# Designing a nanobody against a Brevundimonas DUF4160 protein

The target is a DUF4160 domain-containing protein from Brevundimonas.

Target sequence: MPTILQIGPYRFFFYSHEPNEPPHIHVASGRATAKVWTGTVSLARSKGFPAHELGAIIRLVRSNRELFLEAWHDHFGASPNI

Starting nanobody binder, numbered sequentially along the chain: QVQLVESGGGLVQAGDSLRLSCAASGRTSSRDATGWFRQALGKEREFVAVIIRRPGSTYYTDSVKGRFTISRDNAKNTVYLQMNSLKPEDTAVYYCARHDPGGYLNIEAPSSYDYWGQGTQVTVSS

In silico complex, binder last:
Amino acid sequence: MPTILQIGPYRFFFYSHEPNEPPHIHVASGRATAKVWTGTVSLARSKGFPAHELGAIIRLVRSNRELFLEAWHDHFGASPNI
Amino acid sequence: QVQLVESGGGLVQAGDSLRLSCAASGRTSSRDATGWFRQALGKEREFVAVIIRRPGSTYYTDSVKGRFTISRDNAKNTVYLQMNSLKPEDTAVYYCARHDPGGYLNIEAPSSYDYWGQGTQVTVSS
């Protein structure tokens, strides 16, 4: 599962194969995990993060939304319109 | 291939400002990132700041937040570090570094950066 970006304790990554889902990014810090839809910048689920860290995570995803969307399409083989 | 050239270092007094420049040549990418690191005598190279080209997000180490600002001039292919309210502990050689996409970026890790400049000395006297 490729890690895309790390900022402080937060690692942002995809799983290696995620067909049939909208663009999203997984976040891990220690044993805590979250999934965020990158299109809407909304929390899909979380485990182990307190509320203030989820707020920080959402702000980080929003700030890097274009980077994560581009990395998603590069990773999952989205072809440009030819 | 990419070449990076820093400039703007010098000797200043505490409280002064300096602006460092990092001029880049070679290819660019919509997802590249340019960072500043510094190395004080006898210490390891440490992260100072980074700007990610798209969407232009910036991150700073805690000790410089509110005093330093990283910015980019795309027309000149140059990244700047504006350093205000300089302190003696800011004394170091400052390096710019570039991360090209295709790999993992830990913004604080020197090993995540593919290209490095020669460094410019900043000395802040009390």

All structures and binding outcomes here are computational predictions, and none has been measured.

## 1. I52H, P55E, N106L

The first mutant combines I52H and P55E in the binder's CDR2 loop with N106L in CDR3. Ile52 rests against target Leu67, Pro55 grazes target Ser63 and Glu66, and Asn106 lies against target Gln6.

It is predicted to bind more weakly than the starting design. No reliable pose emerges, so its contacts are unknown, though Glu55 might be repelled by target Glu66.

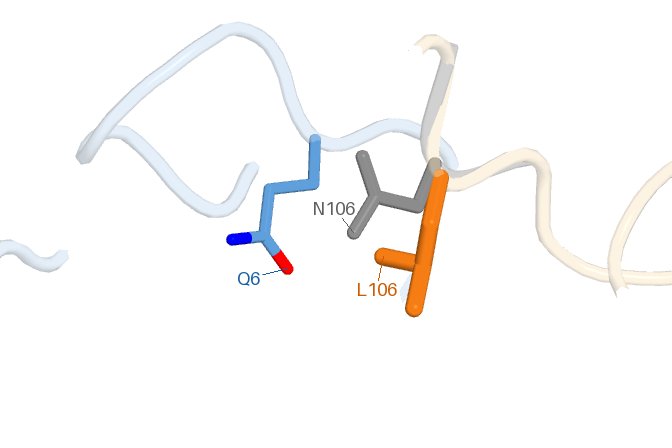
N106L near target Gln6, overlaid on the earlier pose, with the old side chain gray, the new one orange and the target blue. Only one of the repeated predictions is pictured each time, with dashes for its possible hydrogen bonds; a bond that most other predictions lack is treated as absent in the text.

## 2. I52N, P55I, I107F

I52N and P55I alter the same CDR2 positions, which face a target helix. I107F changes a CDR3 residue that touches target Ile7 and hydrogen-bonds, backbone to backbone, with target Gln6.

This mutant is also predicted to bind more weakly than the start, and its placement is uncertain. Asparagine may be too polar for target Leu67, or phenylalanine too bulky beside target Ile7.

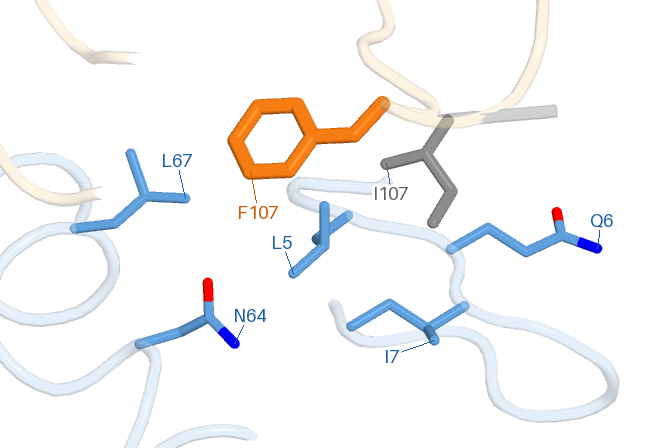
I107F with target Leu5, Gln6, Ile7, Asn64 and Leu67.

## 3. S57N

S57N lengthens a polar CDR2 side chain that hydrogen-bonds to target Asn64.

The mutant is predicted to bind about as tightly as the start, which remains the best design so far. Asn57 bonds to the same partner, so the longer side chain seems to add nothing here.

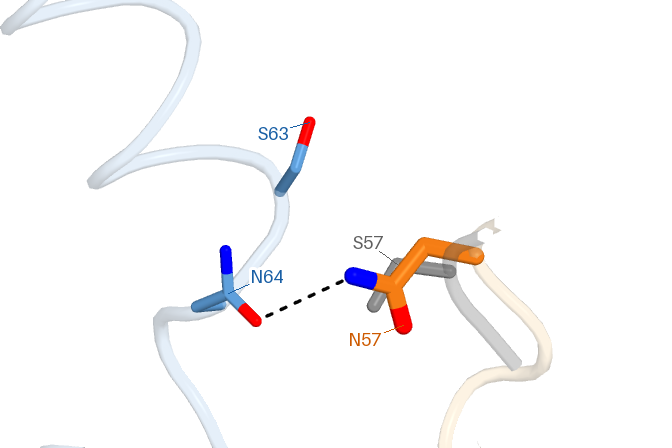
S57N with target Ser63 and Asn64.

## 4. I107S

I107S puts a small polar residue in place of the isoleucine that meets target Ile7 and pairs with the backbone of target Gln6.

With this change alone, the binder is predicted to bind more weakly and has no dependable pose. Serine can make the same backbone bonds, so the likely loss is the nonpolar contact with target Ile7.

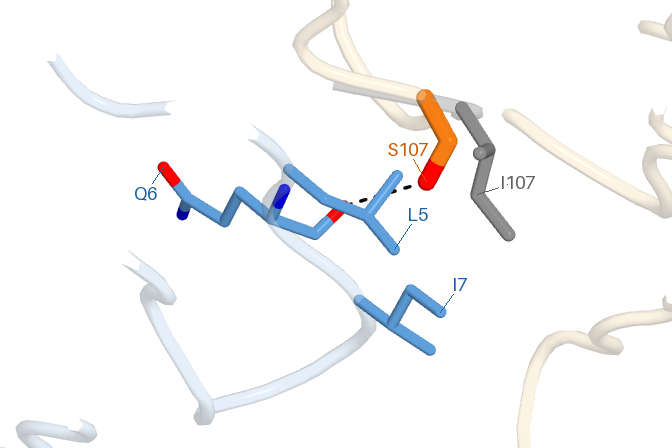
I107S with target Leu5, Gln6 and Ile7.

## 5. P55N, L105Y, N106D

P55N, at the fringe of the target helix, comes with L105Y and N106D in CDR3. Leu105 sits against target Leu5 and bonds to the backbone of target Gln6, a residue that binder Asn106 also touches.

The combination is predicted to bind more weakly than the start. Without a trustworthy model of the complex, contacts cannot show which change is responsible.

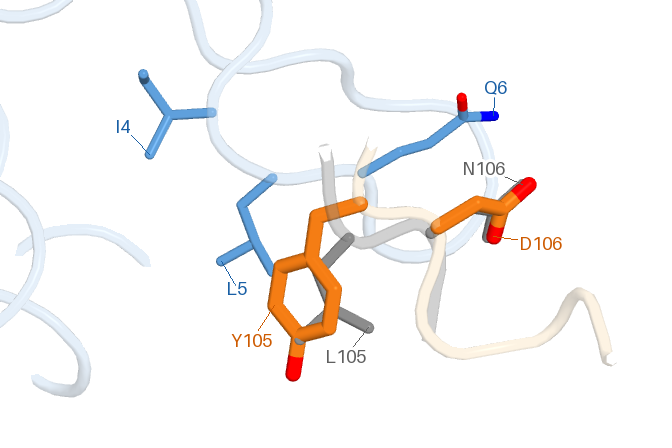
L105Y and N106D, overlaid on the earlier pose, with target Ile4, Leu5 and Gln6.

## 6. S57G, Y59Q, Y104F

This mutant carries S57G, Y59Q and Y104F. Ser57 and Tyr59 both hydrogen-bond to target Asn64, and Tyr59 also covers target Ile7 and Leu60. In CDR3, Tyr104 contacts target Thr3 and Gln6, with a hydrogen bond to the latter.

It is predicted to bind more weakly than the start and cannot be placed reliably. Each change removes a hydroxyl group, so lost hydrogen bonds may contribute, as may the missing ring at position 59.

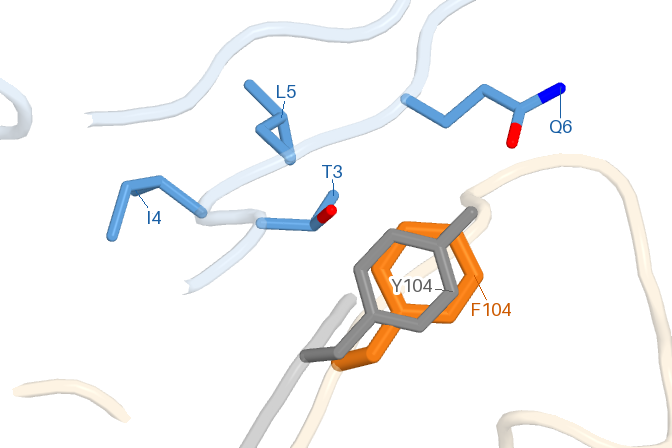
Y104F with target Thr3, Ile4, Leu5 and Gln6.

## 7. R54F, L105M, N106D

R54F replaces a CDR2 arginine that forms salt bridges with target Glu66 and Glu70. L105M and N106D change the residues lying against target Leu5 and Gln6.

The result is predicted to bind more weakly, leaving the start as the best design so far. Its pose is unresolved. Removing a positive charge and adding a negative one may be unfavorable against a target with an acidic helix.

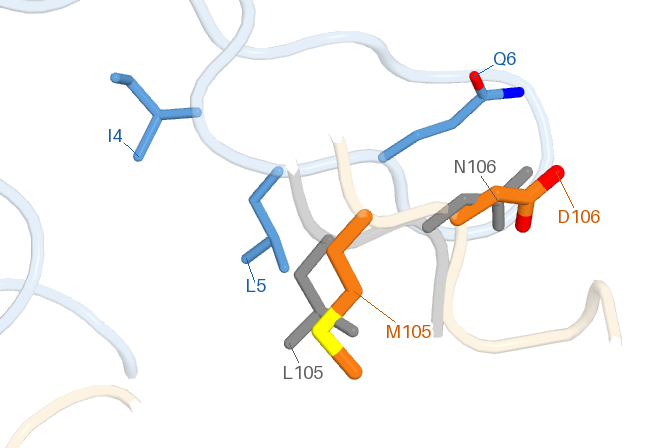
L105M and N106D with target Ile4, Leu5 and Gln6.

## 8. R31K, Y59P, Y104F

R31K changes a CDR1 arginine that touches target Glu70 and forms a salt bridge with target Asp74. Y59P removes the ring that meets target Ile7, Leu60 and Asn64, and Y104F takes the hydroxyl off the ring beside target Thr3 and Gln6.

This mutant is predicted to bind more tightly and becomes the best design so far, with all three changes carried forward.

Lys31 now forms a salt bridge with target Glu70, Pro59 keeps only the contact with target Ile7, and Phe104 loses the hydrogen bond but reaches target Leu5. Unchanged residues gain contacts too: Arg53 lies on target Leu67 and pairs with target Glu70, while Ser57 meets target Ser63. The gain may reflect a small resettling of the interface, but this mutant alone cannot assign it to one change.

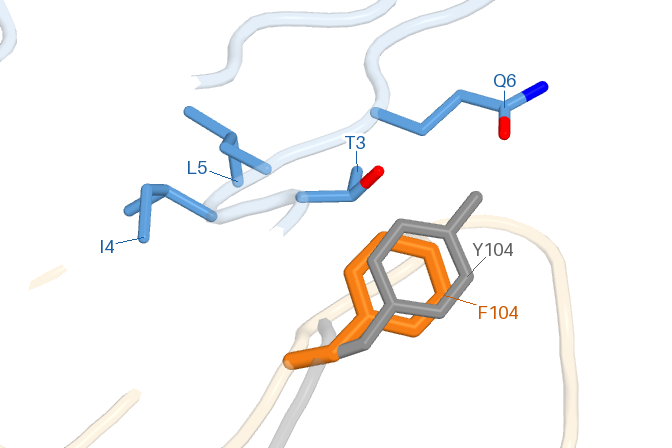
Y104F beside target Thr3, Ile4, Leu5 and Gln6.

## 9. R53N, G56N, L105P

R53N shortens the residue touching target Leu67 and Glu70, and G56N adds a side chain where the binder skims target Ser63. L105P replaces a leucine that contacts target Leu5 and now bonds to the backbone of target Ile4 and Gln6.

The mutant is predicted to bind far more weakly than the best design so far, with no credible pose. Proline has no backbone NH and probably disrupts pairing with the target strand, although losing the Arg53 salt bridge could also matter.

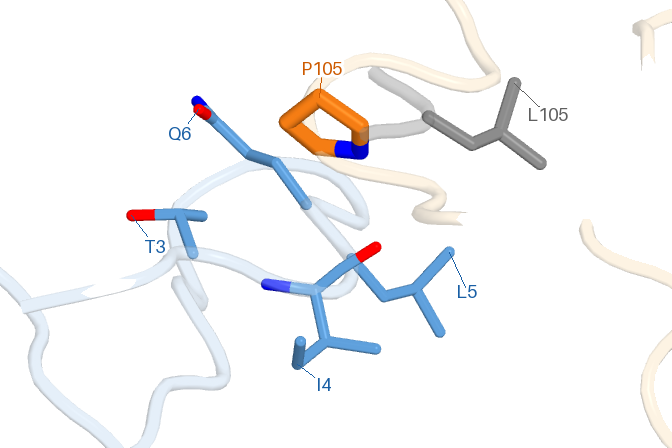
L105P, overlaid on the earlier pose, with target Thr3, Ile4, Leu5 and Gln6.

## 10. I52Y, R53P, F104Y

I52Y enlarges a residue now only in faint contact with target Leu5, Asn64 and Leu67. R53P removes the arginine at target Leu67 and Glu70, and F104Y restores the hydroxyl on the ring against target Thr3, Leu5 and Gln6.

Together they give a design predicted to bind far more weakly. Its contacts cannot be read reliably, but a bulky tyrosine followed by a proline might distort CDR2.

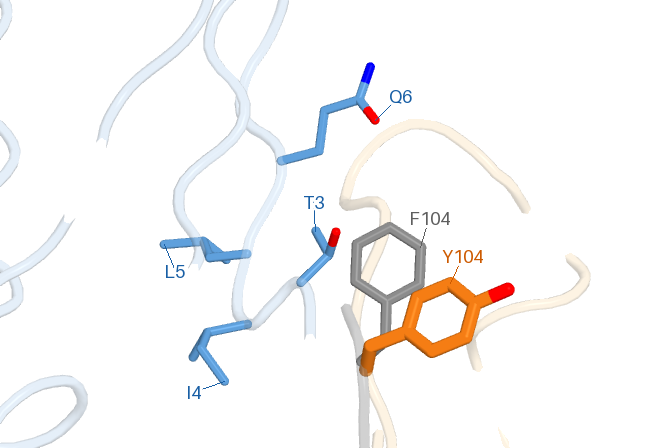
F104Y, overlaid on the earlier pose, with target Thr3, Ile4, Leu5 and Gln6.

## 11. R53K, F104Y, I107F

R53K keeps a positive charge on the residue touching target Leu67 and Glu70. It comes with F104Y, at the ring against target Thr3, Leu5 and Gln6, and I107F, at the residue meeting target Gln6 and Ile7.

This mutant too is predicted to bind far more weakly, and no pose is convincing. Both mutants containing I107F have lost ground, which suggests a poor fit, though neither isolates that change.

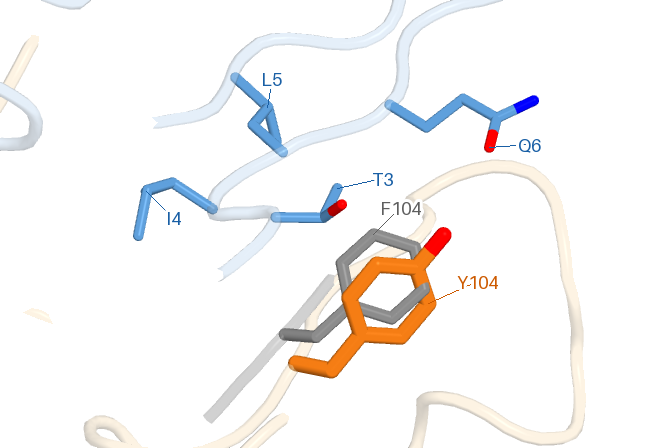
F104Y beside target Thr3, Ile4, Leu5 and Gln6, shown on the earlier pose.

## 12. F104Y

F104Y alone adds a hydroxyl to the ring that contacts target Thr3, Leu5 and Gln6.

The tyrosine version is predicted to bind more weakly, so Phe104 stays. Tyr104 regains its hydrogen bond to target Gln6 but loses target Leu5, and binder Ser57 no longer rests on target Ser63. Nonpolar contact appears to be worth more here than the hydrogen bond. The drop is smaller than in mutants 10 and 11, so their other changes probably did harm as well.

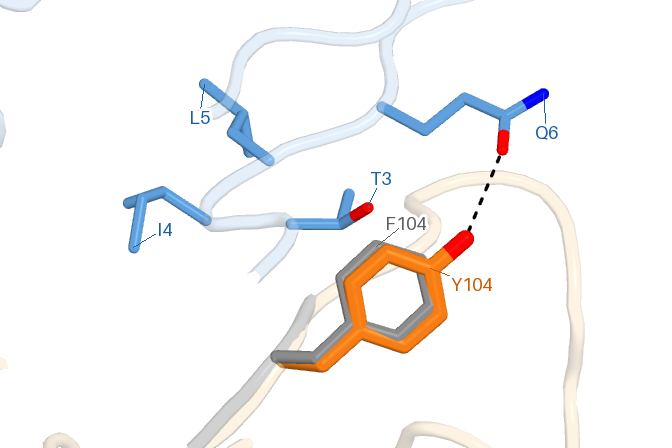
F104Y with target Thr3, Ile4, Leu5 and Gln6.

## 13. S57N

S57N is now made in mutant 8, where Ser57 touches target Ser63 and hydrogen-bonds to target Asn64.

The new mutant is predicted to bind far more tightly and becomes the best design so far. Asn57 keeps those contacts and adds a hydrogen bond to the backbone of target Ser63. The same change was neutral in mutant 3, so the intervening changes probably position CDR2 where the longer amide can reach both partners. The value of a change can depend on the rest of the design.

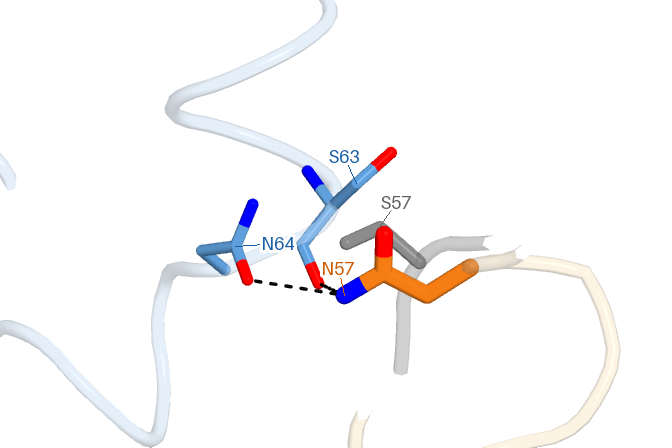
S57N beside target Ser63 and Asn64.

## 14. N57S, F104Q, E108N

N57S returns serine to the position bonded to target Ser63 and Asn64. F104Q replaces the ring now lying along target Thr3 through Gln6, and E108N changes a CDR3 residue that just brushes target Gly8.

This combination is predicted to bind far more weakly and yields no reliable pose. Undoing the previous gain could explain that by itself, and losing the ring at position 104 may add to it.

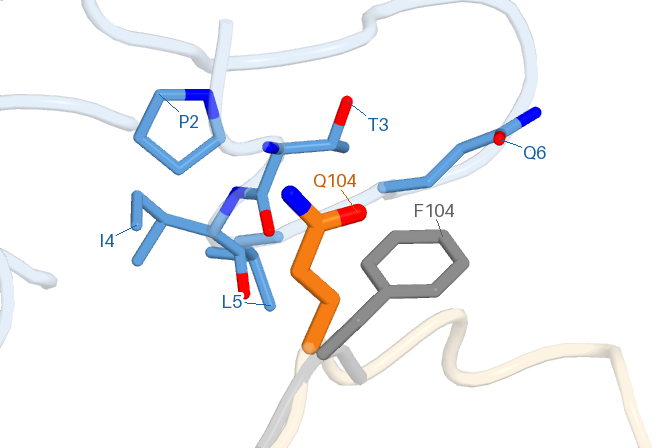
F104Q, overlaid on the earlier pose, with target Pro2 through Gln6.

## 15. D32Y, R53W, P59Y

D32Y in CDR1 and P59Y in CDR2 change residues with no consistent target contact in mutant 13. R53W replaces the arginine that lies on target Leu67 and forms a salt bridge with target Glu70.

The mutant is predicted to bind more tightly, and all three changes pass into the best design so far. Trp53 gives up the salt bridge but spreads across target Glu66, Leu67 and Glu70. Tyr59 again covers target Ile7 and Leu60 and hydrogen-bonds to target Asn64, while Tyr32 makes no lasting contact. Broader aromatic coverage of the helix is a plausible reason, though an indirect effect of D32Y is possible.

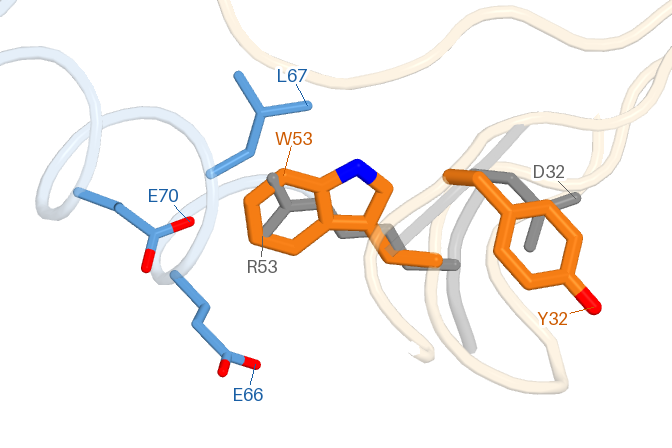
R53W and D32Y with target Glu66, Leu67 and Glu70.

## 16. Y59Q

Y59Q puts a flexible amide in place of the tyrosine that touches target Ile7 and Leu60 and bonds to target Asn64.

It is predicted to bind more weakly, so Tyr59 is kept. Gln59 touches only target Ile7, which suggests that the ring and its hydroxyl are what let this position span strand and helix.

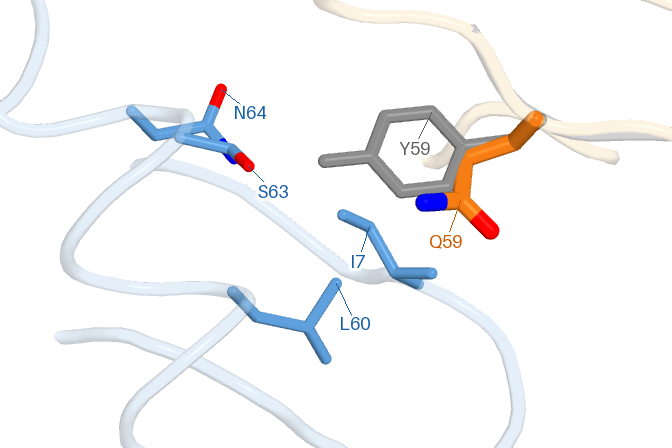
Y59Q with target Ile7, Leu60, Ser63 and Asn64.

## The final design

Mutant 15 is the best overall, differing from the start by R31K, D32Y, R53W, S57N and Y104F. It is predicted to bind far more tightly than the start, and its interface is modelled with confidence.

Final sequence: QVQLVESGGGLVQAGDSLRLSCAASGRTSSKYATGWFRQALGKEREFVAVIIWRPGNTYYTDSVKGRFTISRDNAKNTVYLQMNSLKPEDTAVYYCARHDPGGFLNIEAPSSYDYWGQGTQVTVSS

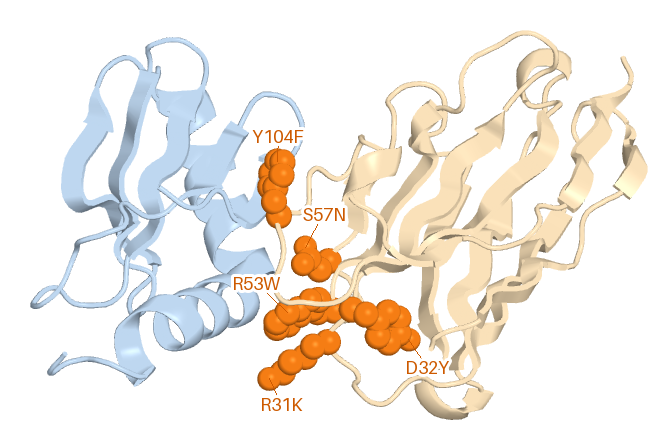
The whole final complex, with the target pale blue, the binder pale orange and the side chains that differ from the start as orange spheres.

## What this target wants from a binder

Along the target strand, the predictions favor a CDR3 that pairs backbone to backbone and adds nonpolar side chains. Binder Leu105 bonds to target Ile4 and Gln6 while touching target Leu5, and binder Ile107 bonds to target Gln6 while touching target Ile7. Single changes favor isoleucine over serine at 107 and phenylalanine over tyrosine at 104. Binder Asn106 rests on target Gln6 but was never changed alone.

Along the target helix, they favor an amide at binder position 57, provided it can reach both target Ser63 and Asn64, and a tyrosine at 59 that spans target Ile7, Leu60 and Asn64. A broad aromatic at binder position 53 and a positive charge at 31, both near target Glu70, also fit, though their support comes only from combined changes.

The clearest things to avoid in the binder are serine at 107, a ring hydroxyl at 104 and glutamine at 59. Proline at 53 or 105, phenylalanine at 107 and aspartate at 106 appear only in mutants predicted to bind more weakly, but always alongside other changes, so the case against each is less certain.